The target is a rhodanese-like protein from Rubinisphaera, possibly a single domain of it.

Target sequence: MQTINRQQARELIDNEPDLAVVEVLNQEEYADFHLPRAEHVPYGDQFDQQIEQKFSDKTRPMLVYCKNTECPASDKAASRLDELGYRSVFDYEAGKVDWKEAGLPVER

The site spans the N-terminal residues, the helix carrying Gln8 and Leu12, the loops around Asp18 and from Asp57 to Pro61, and the stretch from Asp82 to Phe90. The binder is an antibody Fv.

Starting design: VH: QVQLQQSGPELVKPGASVKMSCKASGYTSTYYDIGWVKQRTGQGLEWIGEINMNTGKIYYNEKFKDKATLTADKSSNTAYMQLSSLTSEDSAVYFCARIDLLKRGAMDYWGQGTTVTVSS VL: DIELTQSPASLSASVGETVTITCRASGNIDDLLAWYQQKQGKSPQLLVYKASTLADGVPSRFSGSGSGTQYSLKINSLQPEDFGSYYCQHLAGAYGITFGGGTKLEIK

Modelled complex:
């Protein structure tokens, strides 16, 4: 997996229609707000099953994020995706708070 | 301008090892791997493996996992491939290519090839 | 493991003709297929990726099509620079990259 910044995350989301965008926080965080196009797959005991069921093409580019730089879930999720054989994994380390504070659009 | 510059031809004896290089320039490596491809004279293309220059993550073709060793030096933007225990079956042109992770592994730029000749 | 079978193995054609080269996969590859051109003594060059998307700078006389297990590269109105060898390629996540056996296109 590769760590990316806000500018790289924005460029991928805007320009790559095949990109999978995944929030790995709990349902309450996802429902509050999330990045454009984001799908919800919480990191935890069911993560492997849910990811493989939802994203069976392991060549598909994937962007994962959580809340902020203090949230370890996106790094853990990105590392797990590498272990599961996903070839193109990007970790937006600054997370959705950084995105929202920069004035970028969010979804609810 | 994307360029992949490979090291020069190698004439080597059976049982030896050879290490070749692929220097990448003109792009940011975030979205790309460097792949290695074998082509014997008059024959088709075989994927050997690929390496991510940023993370060091490597994928090998199972056929080549005991023959080839992939490494990279991020500071010089150079990928390396070492071939060990050479036999006449290893005589070939070896290409490096840029693998586009956003285009599902398409190889959009290729080096010029390194010719390896294994002779007794 | 997926095998790629190209046909024909060789083909003769005149400038101005239209030719079609095929690539058959041993199982469904979901459009994860690329096409390359290799001129004698040169490196391969990407023509098509994701079955039908033309790579940058490739003339529009080239087109890719197909789905499932059956894929084709069509070259309309052959030019002198189009003669050479053509290869299909598939990427299968953790199994890596596979090439077809090639098709040699010769001038008549």

Binder residues carry H: or L: for the heavy or light chain, and target residues have no prefix. Numbering is sequential along each chain and follows no antibody scheme. Every structure and binding effect here is computed, and none is measured. Each mutant is compared with the working design, the best so far, which changes only when a mutant is kept.

In CDR-H3, H:Arg104 forms salt bridges with Asp18 and Asp57 and lies against Thr59, Pro61 and the like-charged Arg60. Does predicted binding get worse or better with H:R104F?

Result: Much worse, most likely. The mutant cannot be placed reliably on the target. Phenylalanine has no charge to offer the aspartates, which probably outweighs any relief from repulsion by Arg60.

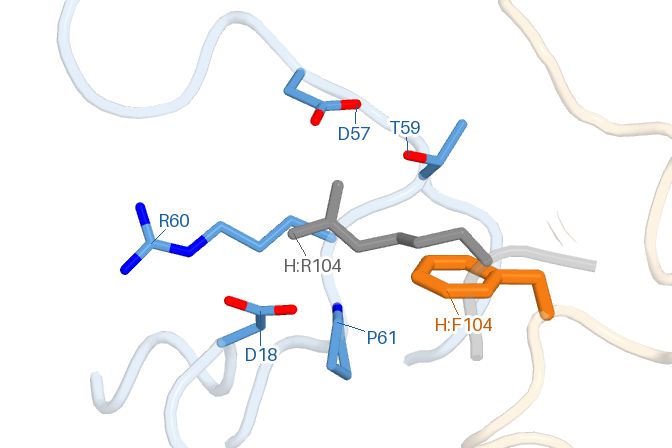
H:R104F near Asp18, Asp57 and Arg60, with the old side chain gray, the new one orange and target residues blue. These views use one predicted model apiece and draw its polar contacts as dashes; the text counts only contacts that most of the models share.

L:Leu32, in CDR-L1, only grazes Asp57 and Thr59. Is predicted binding increased, decreased or unchanged by L:L32F?

Result: Essentially unchanged. The phenylalanine just brushes Asp18, so extra hydrophobic bulk seems to find little use at this polar edge.

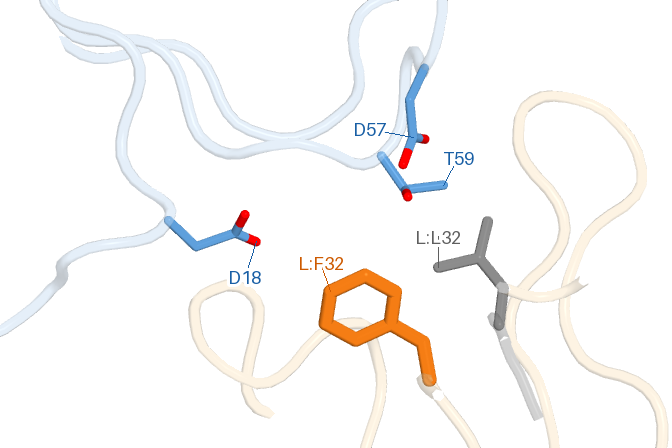
L:L32F with Asp18, Asp57 and Thr59.

The backbone of L:Gly93, in CDR-L3, hydrogen-bonds to Arg87. Would L:G93N be expected to help or hurt?

Result: Neither, really. The asparagine rests against Lys58, and the backbone bond is gone. L:Tyr95 now meets Gly85, and L:Ile97 replaces H:Tyr59 against Arg87. Gains and losses appear to cancel.

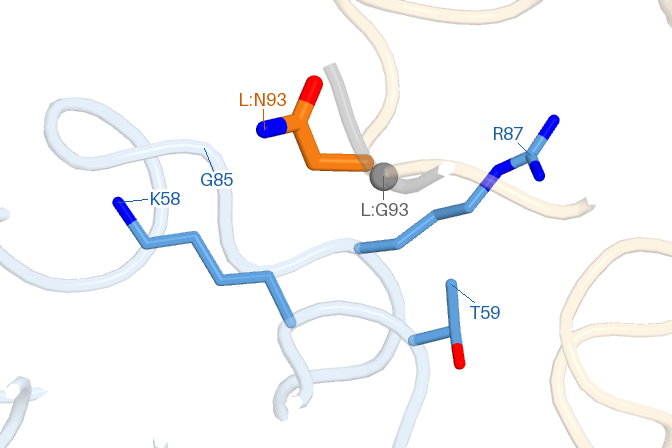
L:G93N with Lys58, Thr59, Gly85 and Arg87.

H:Ile99, in CDR-H3, makes no lasting contact with the target. Is the H:I99G mutant a stronger binder in the model?

Result: No, it is predicted to bind about as well. Glycine makes no lasting contact either. L:Leu91 leaves Thr59 and L:Gly93 loses its bond to Arg87, at little apparent cost.

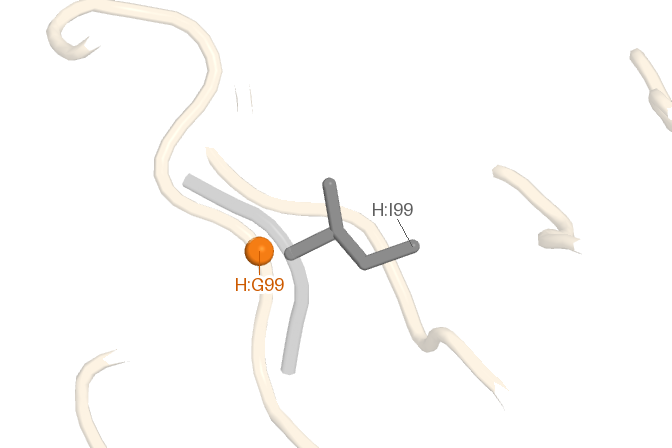
H:I99G, with no target residue near enough to draw.

H:Leu102, also in CDR-H3, nestles among Leu12, Glu16, Pro61 and Phe90. Does H:L102G improve predicted recognition of the target?

Result: No, predicted recognition worsens sharply. No dependable binding arrangement emerges. Removing the side chain presumably leaves this largely hydrophobic patch uncovered and loosens the loop.

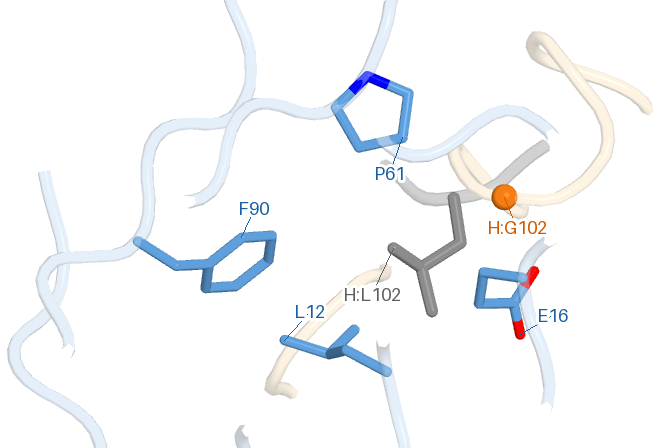
H:L102G with Leu12, Glu16, Pro61 and Phe90.

Does H:L102R, replacing that same leucine with a long, charged side chain, raise predicted binding?

Result: It doesn't; it lowers it. The mutant's position on the target is uncertain. Arginine could in principle pair with Glu16, but its charge probably suits Leu12, Pro61 and Phe90 poorly.

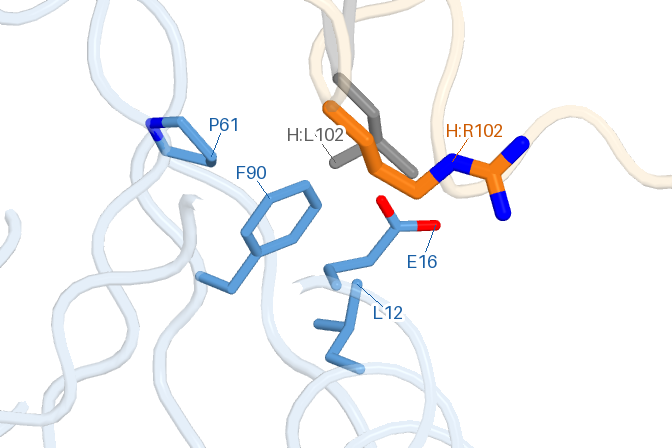
H:L102R with Leu12, Glu16, Pro61 and Phe90.

Does predicted binding get worse or better with H:L102H, which offers those same neighbours a ring in place of leucine?

Result: Much worse, most likely. Again the model settles on no clear placement. Histidine is flat and polar, and together these substitutions suggest that the patch needs nonpolar bulk like leucine's.

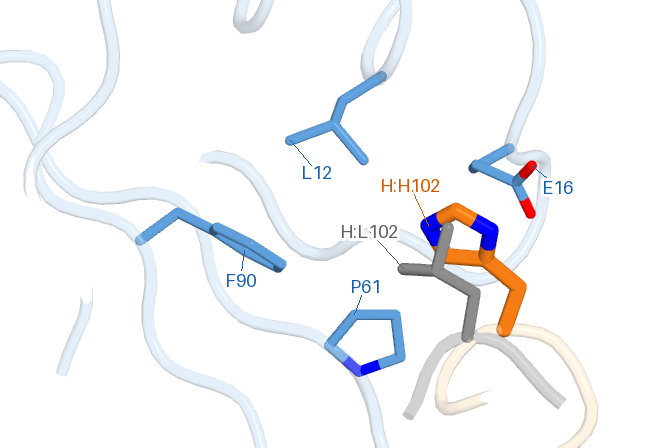
H:L102H with Leu12, Glu16, Pro61 and Phe90.

H:Asn52, in CDR-H2, makes only glancing contact with Gln2. How is the predicted effect of H:N52S best classed: increased, decreased or unchanged binding?

Result: Increased, and this mutant becomes the working design. The serine hydrogen-bonds to Gln2, as does H:Asp33. H:Thr55 bonds to the Met1 backbone and H:Lys57 meets Asp82, while H:Thr30 releases Gln2 and H:Tyr59 leaves Arg87. The shorter side chain may let the target's N-terminus settle closer among these polar groups.

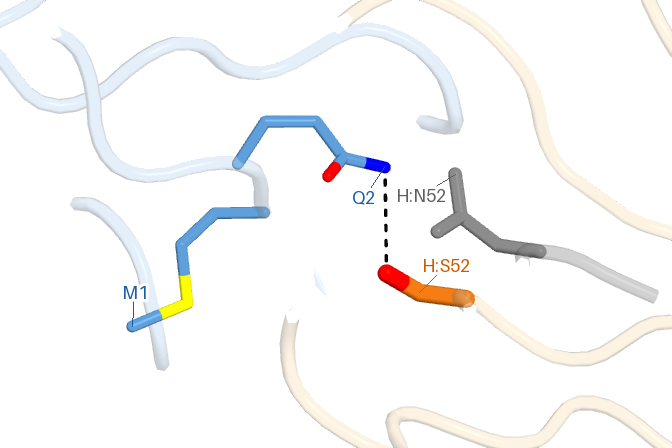
H:N52S with Met1 and Gln2.

In this working design, H:Arg104 still pairs with Asp18 and Asp57 and lies along Thr59 and Arg60. Would H:R104N be expected to help or hurt?

Result: Hurt, and badly. The modelled complex has no trustworthy arrangement. Asparagine is polar but short and neutral, so, as with phenylalanine, the missing charge is the likely problem.

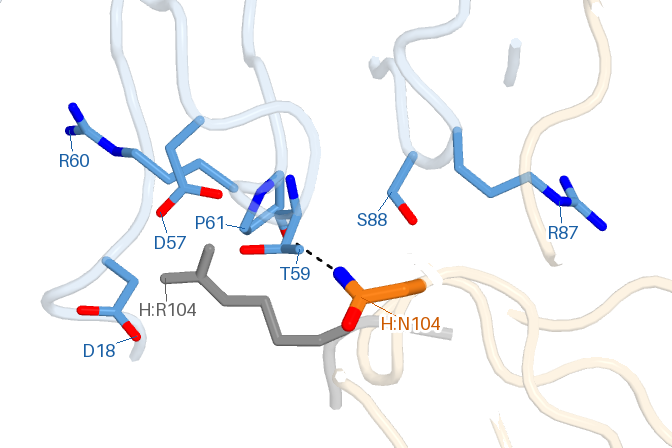
H:R104N with Asp18, Asp57, Thr59 and Arg60.

L:Tyr95, in CDR-L3, now lies against Gly85. Is the L:Y95R mutant predicted to be a stronger binder?

Result: No, it is predicted to be weaker. The arginine finds no steady partner, and L:Ala94 also leaves Gly85, although H:Arg104 gains contact with Pro61. A flat ring probably covers the exposed glycine better than a flexible, charged chain.

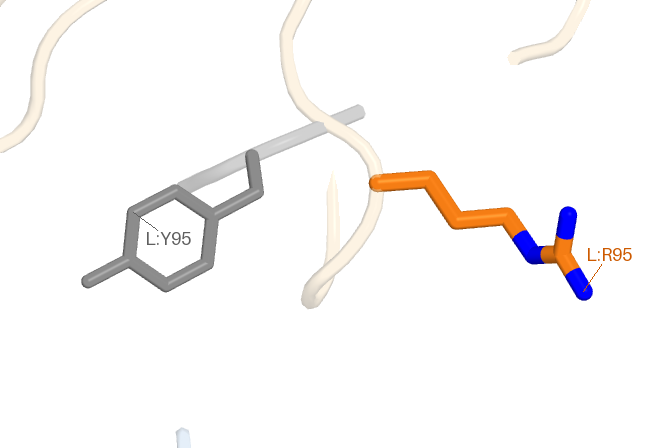
L:Y95R, with the old binder laid onto the new pose and no target residue near enough to draw.

H:Tyr31, in CDR-H1, sits against Leu12 and Phe90. Does H:Y31F confer better predicted recognition?

Result: Yes, predicted recognition improves, and the change joins H:N52S in the working design. The ring keeps both partners and also reaches Gln8. Without its hydroxyl, it probably fits this hydrophobic surface more comfortably.

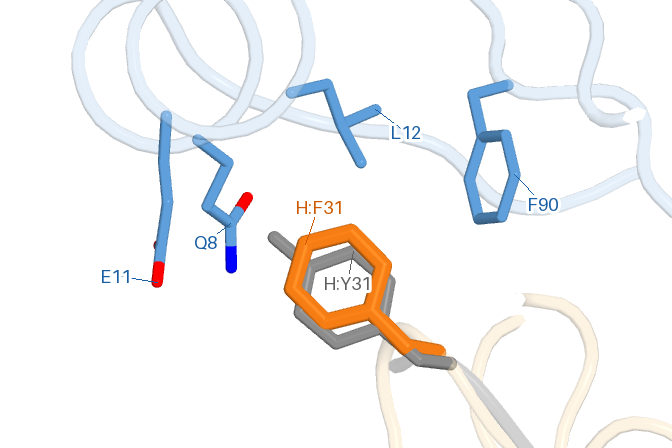
H:Y31F with Gln8, Glu11, Leu12 and Phe90.

Nearby, H:Asp33 hydrogen-bonds to Gln2. Does H:D33E raise predicted binding?

Result: It doesn't; it lowers it. Glutamate only skims Gln2, and H:Tyr59 loses a bond to the Tyr86 backbone. A new salt bridge from H:Lys57 to Asp82 does not compensate. Since the charge is the same, the extra length probably spoils the bonding geometry.

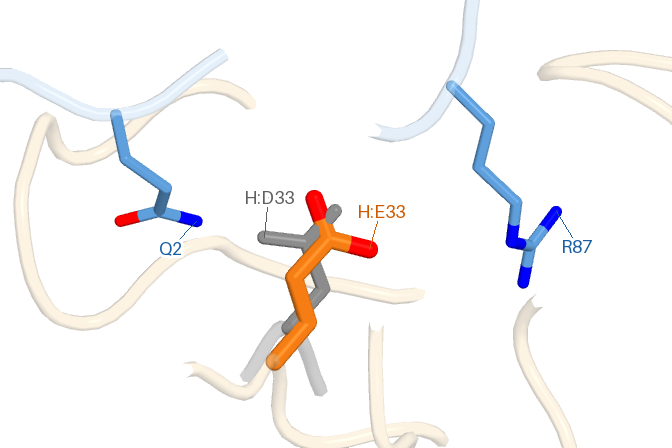
H:D33E with Gln2 and Arg87.

With H:Y31F now present, H:Arg104 bridges Asp18 and Asp57, hydrogen-bonds to Thr59 and touches Arg60 and Pro61. Does predicted binding get worse or better with H:R104N in this background?

Result: Much worse, most likely. This time the asparagine can be placed, bonding to Ser88 and the Thr59 backbone. But the salt bridges vanish, and H:Asp33, H:Ser52 and H:Asn54 lose contacts with Gln2. Neutral hydrogen bonds seem a poor substitute for the charge pairing.

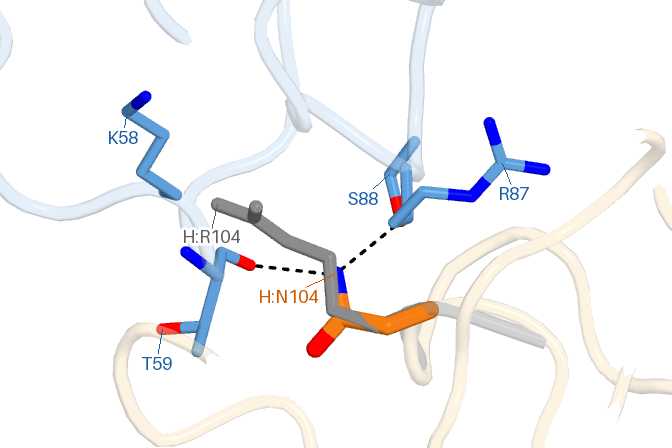
H:R104N with Lys58, Thr59, Arg87 and Ser88, the old binder laid onto the new pose.

L:Gly93 now only brushes Lys58, Thr59, Gly85 and Arg87. Is predicted binding increased, decreased or unchanged by L:G93T?

Result: Greatly decreased. Threonine leans on Lys58. Elsewhere, H:Asn54 gains a bond to Gln2 but loses one to Thr3, and the bonds from H:Asp33 to Gln2 and H:Thr55 to Met1 disappear. Asparagine was tolerated here, so threonine's branching close to the backbone may be shifting the binder, though the earlier background was different.

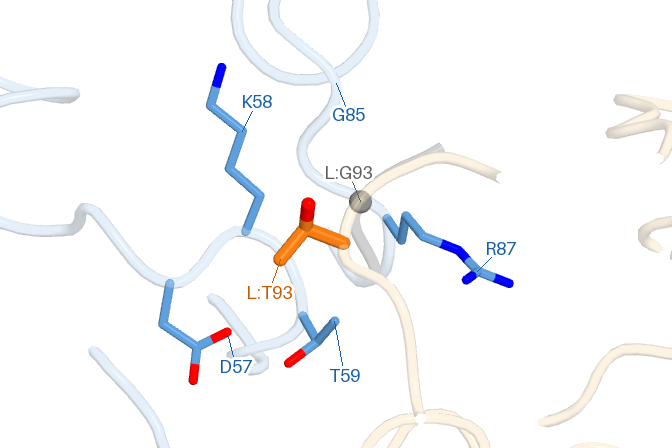
L:G93T with Asp57, Lys58, Thr59, Gly85 and Arg87.

H:Tyr59, in CDR-H2, rests on Asp82 and hydrogen-bonds to it and to the Tyr86 backbone. Would H:Y59F be expected to help or hurt?

Result: Help, and the change is kept in the working design. Phenylalanine gives up those bonds and lies against Asp82 and Arg87. The contacts do not fully explain the gain, but the ring may sit better along the arginine once no hydroxyl tethers it.

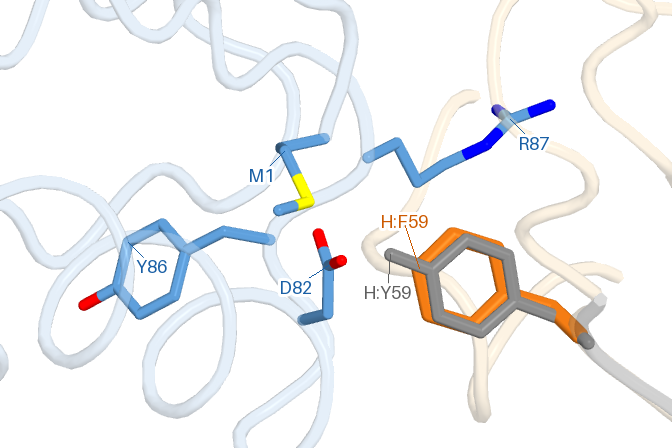
H:Y59F with Asp82, Tyr86 and Arg87.

H:Thr55, in the same loop, bonds to the Met1 backbone and touches Gln2. Is the H:T55K mutant a stronger binder in the model?

Result: No, it is predicted to bind about as well, and is not kept. Lysine lies against Met1 and forms salt bridges with Asp75 and Glu93. Hydrogen bonds also appear elsewhere, while H:Leu101 leaves Gln2. Salt bridges at the rim may only repay the loss of threonine's contacts.

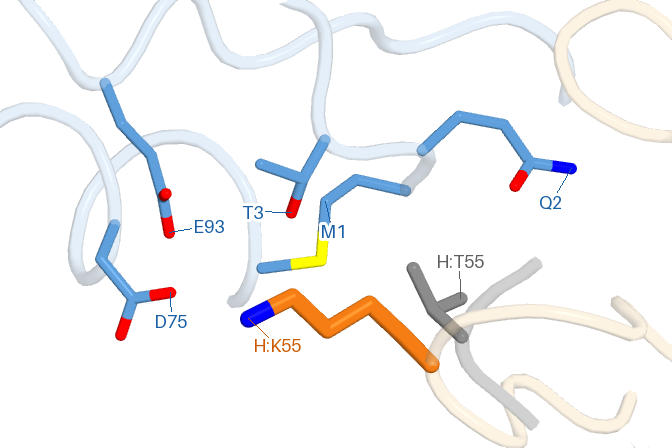
H:T55K with Met1, Gln2, Asp75 and Glu93.

The best design overall carries H:N52S, H:Y31F and H:Y59F. It is predicted to bind far better than the start, with a confidently modelled interface.

Final design: VH: QVQLQQSGPELVKPGASVKMSCKASGYTSTFYDIGWVKQRTGQGLEWIGEISMNTGKIFYNEKFKDKATLTADKSSNTAYMQLSSLTSEDSAVYFCARIDLLKRGAMDYWGQGTTVTVSS VL: DIELTQSPASLSASVGETVTITCRASGNIDDLLAWYQQKQGKSPQLLVYKASTLADGVPSRFSGSGSGTQYSLKINSLQPEDFGSYYCQHLAGAYGITFGGGTKLEIK

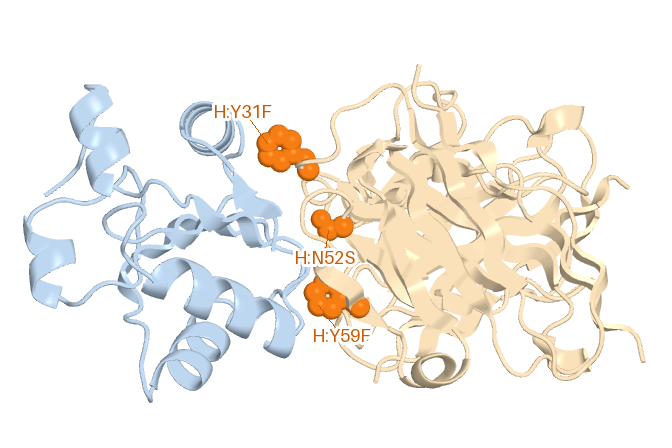
The final complex, with the target pale blue, the binder pale orange and side chains that differ from the start as orange spheres.

What, then, does this target want from a binder? The predictions favor two anchors in CDR-H3: a long, positive arginine at H:104 for Asp18 and Asp57, and a nonpolar leucine at H:102 for Leu12, Pro61 and Phe90. They also favor phenylalanine over tyrosine at H:31, beside Leu12 and Phe90, and at H:59, beside Asp82 and Arg87. Around Gln2 they favor short polar side chains, aspartate at H:33 and serine at H:52, and over Gly85 the tyrosine ring at L:95. Salt bridges from H:Glu50 to Arg87 and L:Lys50 to Asp18, and the contacts of H:Leu101 with Ser88 and Phe90, also support the modelled interface, though no mutant tests them.

The predictions argue against neutral residues at H:104, tiny or polar ones at H:102, a longer acid at H:33, arginine at L:95 and threonine at L:93. The changes tried at L:32, H:55 and H:99 make little predicted difference, and new hydrogen bonds or salt bridges alone are no assurance of better predicted binding.